# Minibinder variants against a Synechococcus ATP-binding protein

Target sequence: MENPSTHKKIINRIVSVPSMDSWDELINFISTETDQYISDKKKSYGLKLAAEEIISNIVRISEDKEGVIIKIKSQKVTSAKGKLAFELVIADNGVYFNPEFDSLENPSPKIKISERKEGGLGLFLAKVSCDSVKYIYKDFFNIYTLSINMEEIHDKLG

Starting binder: MKKKKGDVILVASLREGSRFAPKGYVQFVILTKKGDDWTYDIIFVPKSKAKEAAEALDKLAEELN

Structure prediction before any mutation:
């Protein structure tokens, strides 16, 4: 059930193809939007890594598929309690893939780094590094929402 | 003698090719569990030392886990 008192203000958006040819374009969008709106360096970096992981998965899954698009938007969201959050919303109309964030197994401490595939911890990292991660499937789109709580913007008095 | 193996868990992974890592460096993501809470840390290591760093992190994880 959607919270009717939640308010969303879209900041920017990009529509592209999930491919290695567009990788720089997508990553630059993530970096520019995140660096501009998240002042905490660790949280900013964590959000960028989480977004990179999700986009990387979409690119990999969509390899050699025709007609797949990826949409990314940045937005500010005010919750029912009045808390501000910055969100990156990443969507693709490719193959259905639910990361099951709520059911992710803890990473095994018995697997050595050399034996672990790159990205094998990526979804778990996304879950840990963001204040909230959410997945829905709607209208043939996988939709990932990555949120970082924002500190209140201090206005100059006067 | 008995370690608190359930209290601290360290897991690490290597991320080559991240566009957010400084040029000439690889990135390690280090996930640490204490109790029910997970935290993460990022370290950057020159590409020439990536294998040494991975071996050192694996050894540390073995001692902690």
């Amino acid at each position: 059930m959607e919270n009717p008192s939640t308010h969303k203000k879209i900041i920017n958006r990009i529509v592209s193809v999930p491919s290695m040819d567009s990788w720089d374009e997508l990553i630059n969008f993530i970096s520019t939007e995140t660096d501009q709106y998240i002042s905490d360096k660790k949280k900013s970096y964590g959000l960028k890594l989480a977004a990179e992981e999700i986009i990387s998965n979409i690119v990999r899954i969509s390899e050699d598929k025709e007609g797949v698009i990826i949409k990314i938007k940045s937005q500010k969201v005010t919750s029912a309690k009045g808390k501000l959050a910055f969100e990156l919303v990443i969507a693709d109309n490719g193959v259905y893939f639910n990361p099951e964030f709520d059911s992710l197994e803890n990473p095994s401490p018995k697997i050595k780094i050399s034996e672990r595939k790159e990205g094998g911890l990526g979804l778990f990292l996304a879950k840990v590094s963001c204040d909230s991660v959410k997945y829905i499937y709607k209208d043939f789109f996988n939709i990932y929402t990555l949120s970082i709580n924002m500190e209140e913007i201090h206005d100059k008095l006067g | 003698m008995k370690k608190k193996k359930g209290d601290v868990i360290l897991v690490a992974s290597l991320r080559e090719g991240s566009r957010f890592a400084p040029k000439g460096y690889v990135q390690f993501v280090i996930l640490t569990k204490k109790g029910d809470d997970w935290t993460y840390d990022i370290i950057f290591v020159p590409k020439s030392k990536a294998k040494e760093a991975a071996e050192a992190l694996d050894k540390l994880a073995e001692e902690l886990n």

All structures and outcomes here came from computer prediction, and none was measured at the bench.

## 1. V11→W, A21→L and Y40→Q

In the starting binder, the first reference, V11 lay against target P107 and P109, and A21 grazed target Y45. Binder Y40 hydrogen-bonded with target K42 and packed against K42, G46, L125, V128 and S129.

With V11→W, A21→L and Y40→Q, the binder was predicted to bind far more loosely. The model could not place it reliably, so no contacts could be read. Crowding by tryptophan and loss of the tyrosine ring were both plausible causes.

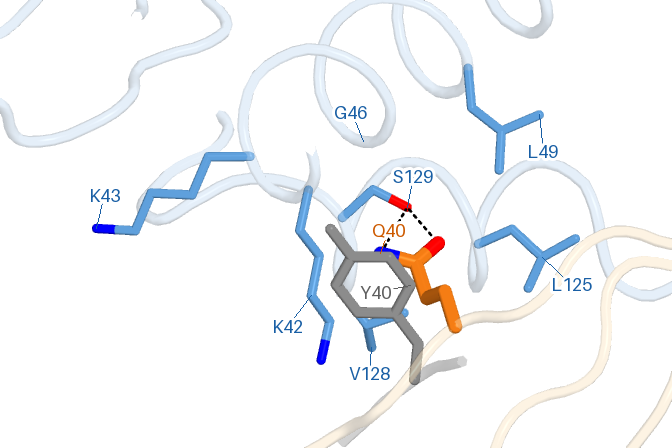
Binder Y40→Q with target K42, G46, L125, V128 and S129, showing the old side chain in gray, the new one in orange and target residues in blue. In every panel, a dashed line is a polar contact in that particular model; the text goes by what most predictions agree on, which may be fewer bonds.

## 2. A12→P

Binder A12, in the first strand, rested on target I113. Per the model, binding after A12→P moved upward, and this variant became the reference.

Proline kept the I113 contact, and binder R15 gained a hydrogen bond to the backbone of target L49, although contacts with target L121 and E118 were lost. The rigid ring may have held the strand in a shape that suited R15.

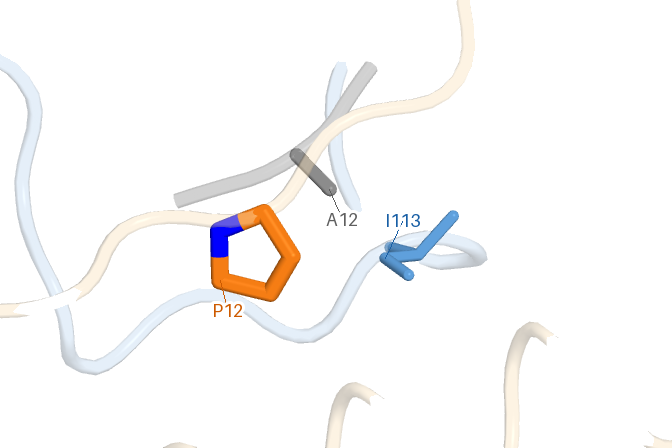
Binder A12→P beside target I113.

## 3. V11→Q, F20→V and F44→V

Binder V11 touched target P107 and P109, and binder F44 leaned on target Y45. F20, in a binder loop, sat among target I27, S31, Y45, K48 and E52. The variant's predicted grip was far looser than the reference's.

Q11 formed hydrogen bonds to target S108 and R116, but V20 fell short of I27, S31 and E52, and V44 only brushed Y45. The new polar contacts probably could not repay the lost aromatic packing.

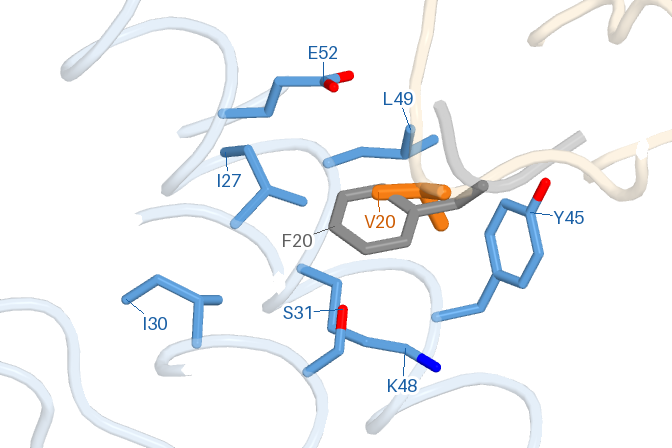
Binder F20→V among target I27, S31, Y45, K48, L49 and E52.

## 4. W38→H

Binder W38, in the third strand, hydrogen-bonded to target N106 and covered N106, P107, F124 and V128. Carrying W38→H, the binder was impaired in predicted binding.

Histidine preserved the hydrogen bond and still reached F124 and V128, but no longer packed against N106 or P107. This suggested that the broad, nonpolar face of tryptophan mattered beyond its hydrogen bond.

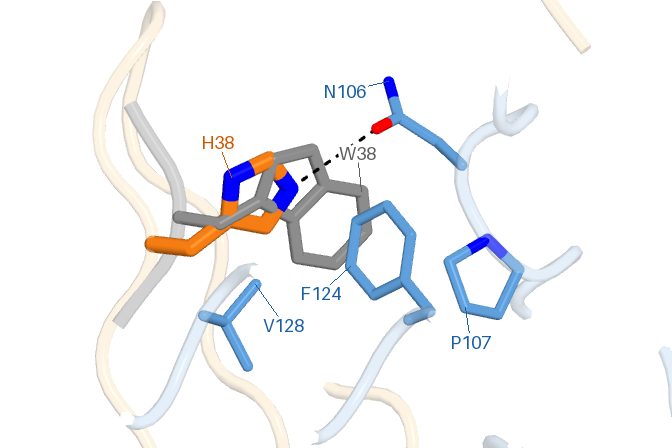
Binder W38→H with target N106, P107, F124 and V128.

## 5. K33→S, W38→N and I42→V

Binder K33 skimmed target N106, W38 spanned the patch from target N106 to V128, and I42 met target Y45. With these three mutations, the model had the binder holding more loosely than the reference.

V42 still met Y45, while S33 had no lasting contact. N38 touched only F124 and V128, and binder Y40 lost much of its packing. A smaller residue at 38 was again a likely cause, though not isolated here.

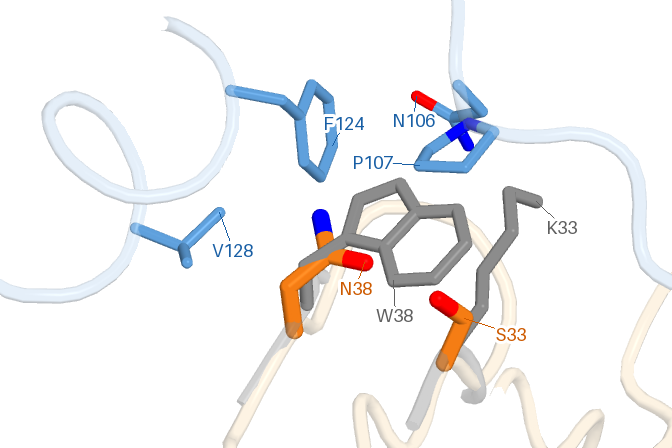
Binder W38→N and K33→S with target N106, P107, F124 and V128.

## 6. K33→A, F44→H and D58→E

Binder K33 was marginal to target N106, and F44 lay on target Y45. D58, in the binder's helix, packed against target K112 and I113 and hydrogen-bonded to the I113 backbone. Computed binding after the three mutations moved sharply downward.

H44 added a hydrogen bond to Y45, but neither A33 nor E58 held onto the target, and binder R15 left target L49. Losing the helix's attachment at 58 may have contributed.

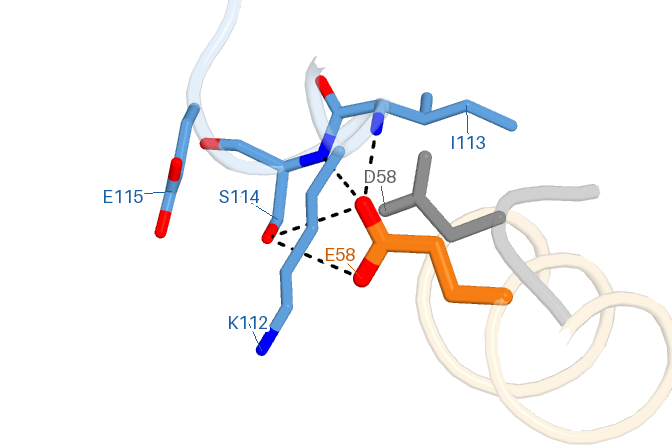
Binder D58→E near target K112, I113, S114 and E115, with the old binder superimposed on the new pose.

## 7. Q27→K

Binder Q27, in the second strand, both packed against and hydrogen-bonded to target Y45. The Q27→K variant's modelled grip was looser than before.

Lysine left Y45 for a salt bridge with target E52, while binder R15 lost its own bridge to E52 and its hold on target L49. The added positive charge seemed to compete with R15 for the same partner.

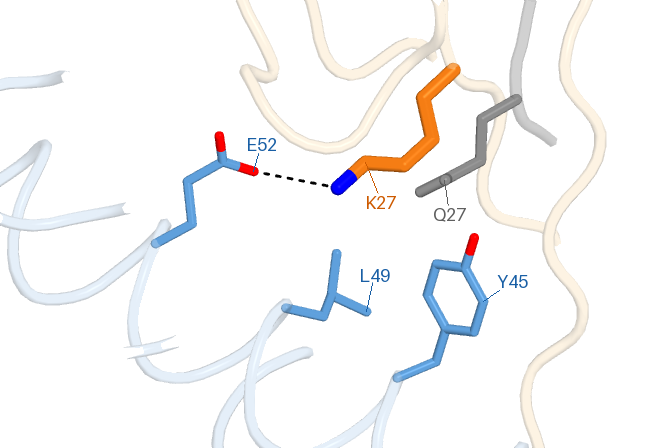
Binder Q27→K with target Y45, L49 and E52.

## 8. L14→Y, F28→W and D58→G

All three binder residues bordered target I113: L14 faintly, F28 through packing, and D58 through packing and a hydrogen bond. Carrying these mutations, the binder was greatly impaired in predicted binding.

Y14 reached target E118 and W28 stayed on I113, but G58 nearly lost contact, and binder R15 again left target L49. Glycine removed a hydrogen-bonding side chain and tends to destabilize helices, which could explain part of the drop.

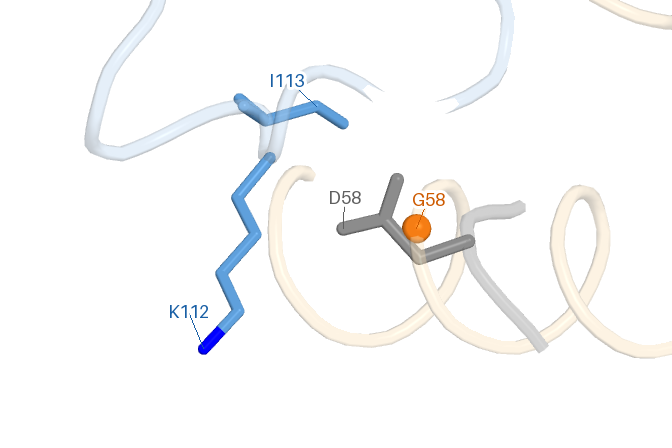
Binder D58→G beside target K112 and I113.

## 9. Q27→H

Binder Q27 lay against target Y45 and shared a hydrogen bond with it. With Q27→H, the binder was expected to bind more loosely than the reference.

Histidine kept that bond but shifted its packing to target L49, where binder R15 lost its contacts. As with lysine, the cost may have come from disturbing R15.

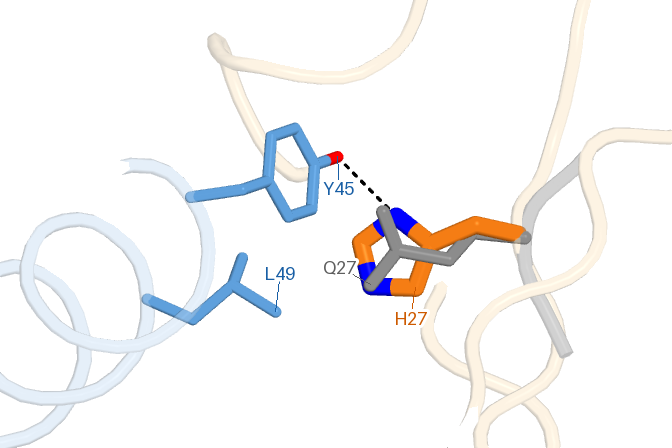
Binder Q27→H with target Y45 and L49.

## 10. S18→A

Binder S18, in the loop after the first strand, hydrogen-bonded to target E52. Per the model, binding after S18→A moved downward.

Alanine made no stable contact, and binder R15 lost target L49. Since the mutation removed only a hydroxyl, its bond to the glutamate probably helped position this loop.

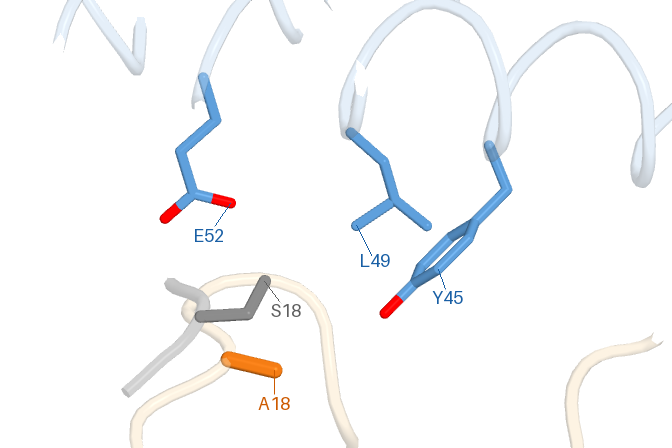
Binder S18→A near target Y45, L49 and E52.

## 11. Y40→K and L57→F

Binder Y40 joined target K42 and G46 to L125, V128 and S129, while L57, in the binder's helix, rested on target I113. The variant's computed grip was much looser than before.

K40 retained only S129, F57 scarcely reached I113, and the salt bridge from binder D41 to target K42 disappeared. Lysine likely suited this site poorly, with hydrophobic residues on one side and a positive charge on the other.

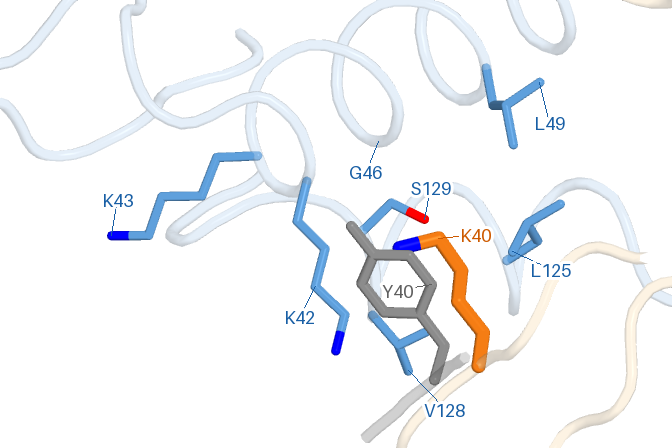
Binder Y40→K among target K42, G46, L125, V128 and S129.

## 12. L14→P and Y40→P

Binder L14 grazed target I113, and Y40 filled the space between target K42 and V128. Carrying both prolines, the binder was severely impaired in modelled binding.

P14 met target I113 and R116. P40 kept a backbone hydrogen bond to K42 and touched V128 and S129, but lost G46 and L125. Proline lacks a backbone NH, so either mutation could also have distorted its strand.

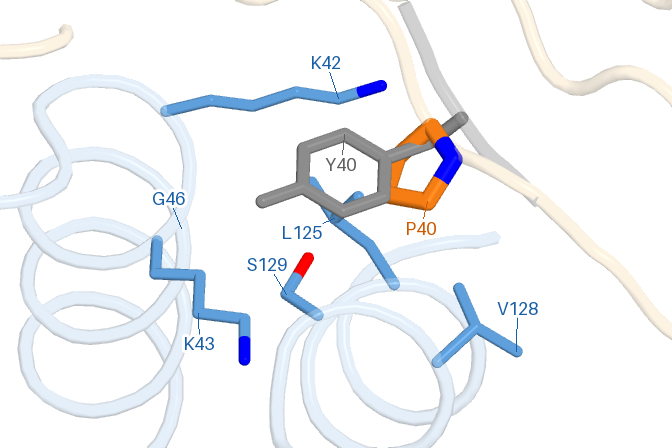
Binder Y40→P among target K42, G46, L125, V128 and S129.

## 13. R19→Y

Binder R19, in the loop, lay on target W23, formed a salt bridge with D24 and bonded to E52 through its own backbone. With R19→Y, the binder was predicted to bind about as well as the reference, which stayed in place.

Tyrosine exchanged W23 and D24 for packing on target I27 and kept the backbone bond. The salt bridge therefore appeared replaceable.

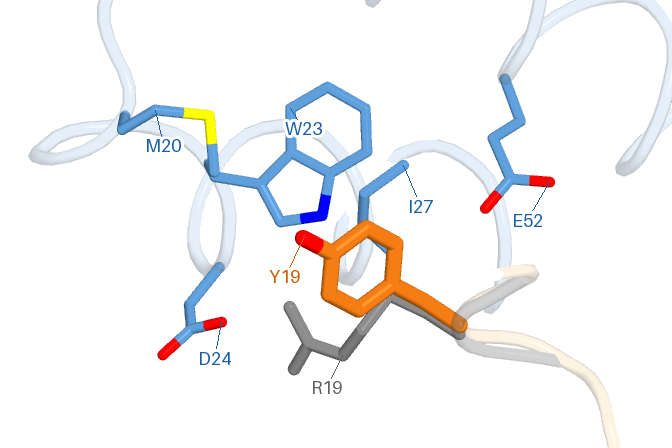
Binder R19→Y with target W23, D24, I27 and E52.

## 14. F20→W and D58→E

Binder F20 sat among target I27, S31, Y45, K48 and E52, and binder D58 held target K112 and I113. Predicted binding after F20→W and D58→E moved steeply downward.

W20 added packing with target I30 and L49 and hydrogen bonds to K48 and E52, and E58 this time kept the aspartate's contacts. Binder R15 lost its bond to L49 and binder L57 left I113, but the contacts did not readily explain so large a fall.

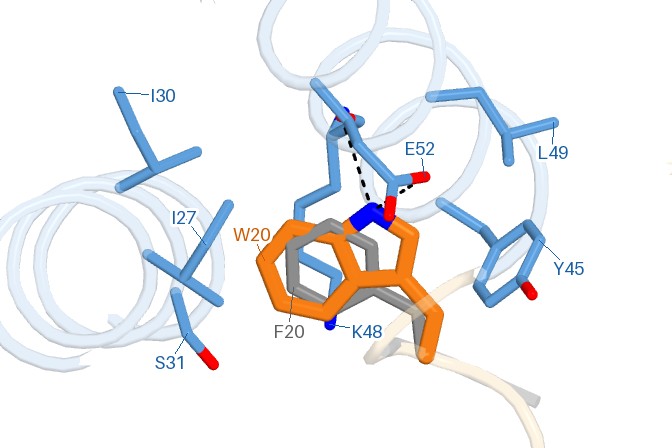
Binder F20→W among target I27, I30, S31, Y45, K48, L49 and E52.

## 15. Q27→M and Y40→M

Binder Q27 engaged target Y45, and Y40 covered target K42, G46, L125, V128 and S129. The double variant's expected grip was looser than the reference's.

M27 moved onto target L49. M40 kept a backbone bond to K42 but packed only against S129, so a flexible hydrophobic chain seemed a poor substitute for the ring. Neither mutation was tested alone.

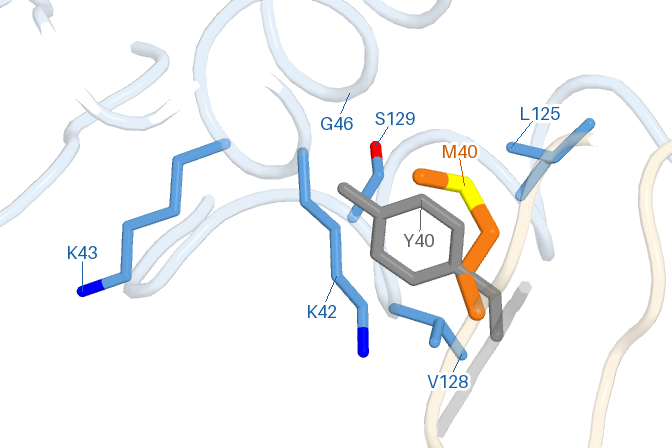
Binder Y40→M among target K42, G46, L125, V128 and S129.

## 16. Q27→I, D37→S and N65→M

Binder Q27 was hydrogen-bonded to target Y45, D37 had no persistent contact, and the C-terminal N65 just reached target P109. Carrying these mutations, the binder was improved in predicted binding, and all three entered the reference.

Binder I27 packed against target L49 without dislodging binder R15, unlike the earlier replacements there. M65 settled on target P109 and K110, while S37 stayed out of contact. Added nonpolar packing at either 27 or 65 could have supplied the gain.

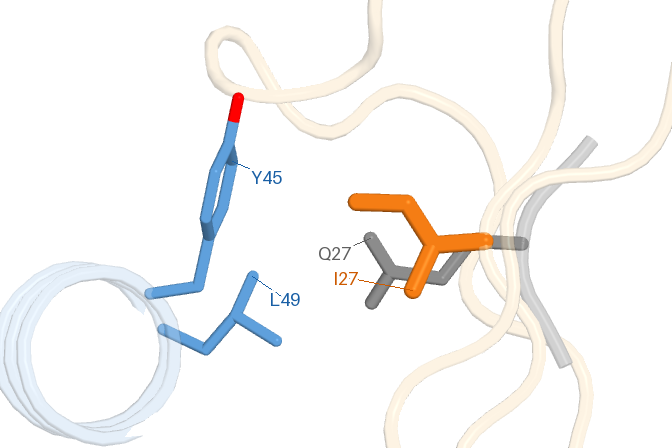
Binder Q27→I with target Y45 and L49.

## 17. L10→P, V11→L and Y40→F

Binder L10 brushed target P109, V11 lay along target P107, S108 and P109, and Y40 occupied its site beside target K42. With these mutations, the binder was computed to bind far more loosely.

F40 kept the packing but lost the side-chain hydrogen bond to the K42 backbone. P10 met target I113, and L11 gave up S108 and P109 for target L121. Either the missing hydroxyl or the altered first strand might have been responsible.

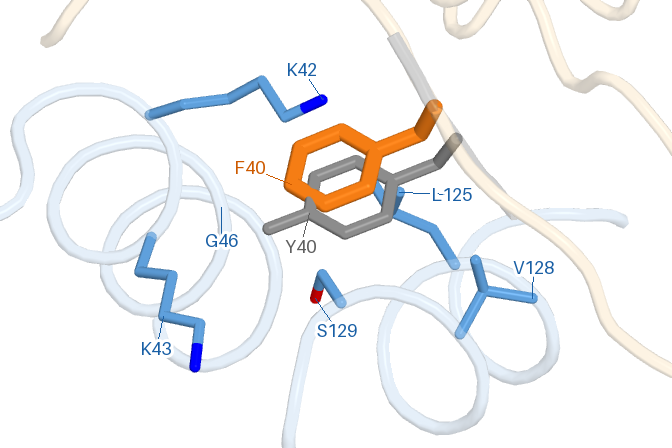
Binder Y40→F among target K42, G46, L125, V128 and S129.

## 18. I9→Q and F44→E

Binder I9 rested on target P109, and F44 on target Y45. Per the model, binding after I9→Q and F44→E moved upward, making this variant the reference.

Q9 stayed on P109, and E44 both packed against Y45 and hydrogen-bonded to it. Binder I27 and the backbone of binder F20 also engaged Y45. Glutamate is a good acceptor for a tyrosine hydroxyl, which may have helped, but its effect was not separated from that of Q9.

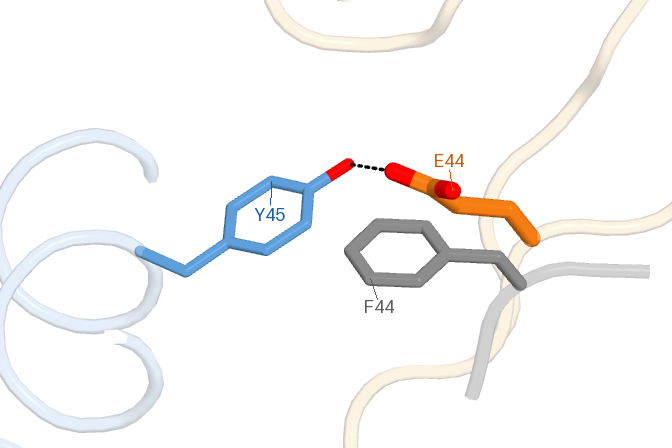
Binder F44→E beside target Y45.

## 19. F20→S and L57→S

Binder F20 packed against target I27, S31, K48 and E52, with a backbone bond to Y45, and binder L57 touched target I113. The variant's predicted grip was looser than before.

S20 met Y45 and hydrogen-bonded to E52 but no longer reached target I27, S31 or K48, and S57 nearly left I113. Binder R15 switched its salt bridge from target E52 to E53. Small polar residues probably left both sites underfilled.

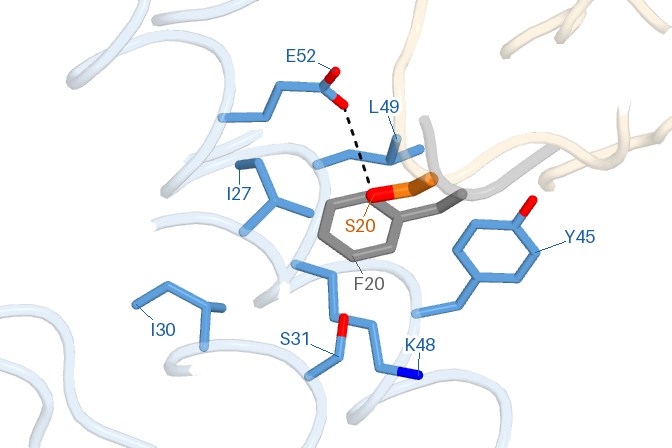
Binder F20→S among target I27, S31, Y45, K48 and E52.

## The best design and what the target favors

Variant 18 was the best overall, with a confidently modelled interface and far stronger predicted binding than the start. It carried I9→Q, A12→P, Q27→I, D37→S, F44→E and N65→M.

Final binder: MKKKKGDVQLVPSLREGSRFAPKGYVIFVILTKKGDSWTYDIIEVPKSKAKEAAEALDKLAEELM

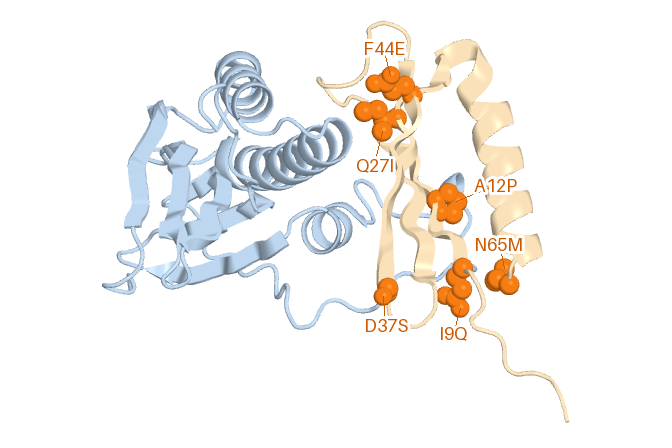
The final complex, with the target in pale blue, the binder in pale orange and side chains that differ from the start as orange spheres.

The predictions favored large aromatics over the target's hydrophobic patches: binder W38 on P107, F124 and V128, Y40 between K42 and L125, and F20 against I27 and K48. Only W38 was tested alone, but every variant altering one of them fell, even when the replacement was another aromatic.

Around target L49 and E52, they favored binder R15 and the hydroxyl of S18, with proline at 12 apparently helping to seat R15. Near target Y45, the best design used isoleucine at 27 and glutamate at 44. It kept binder L57 and D58 against target I113, and V11 and M65 along the target's P107–K110 loop. Binder position 19 tolerated either arginine or tyrosine.

The predictions argued against lysine or histidine at binder position 27, shrinking the aromatics, and changes that pulled R15 off target L49, a frequent feature of the weaker variants. Extra contacts alone did not ensure better predicted binding.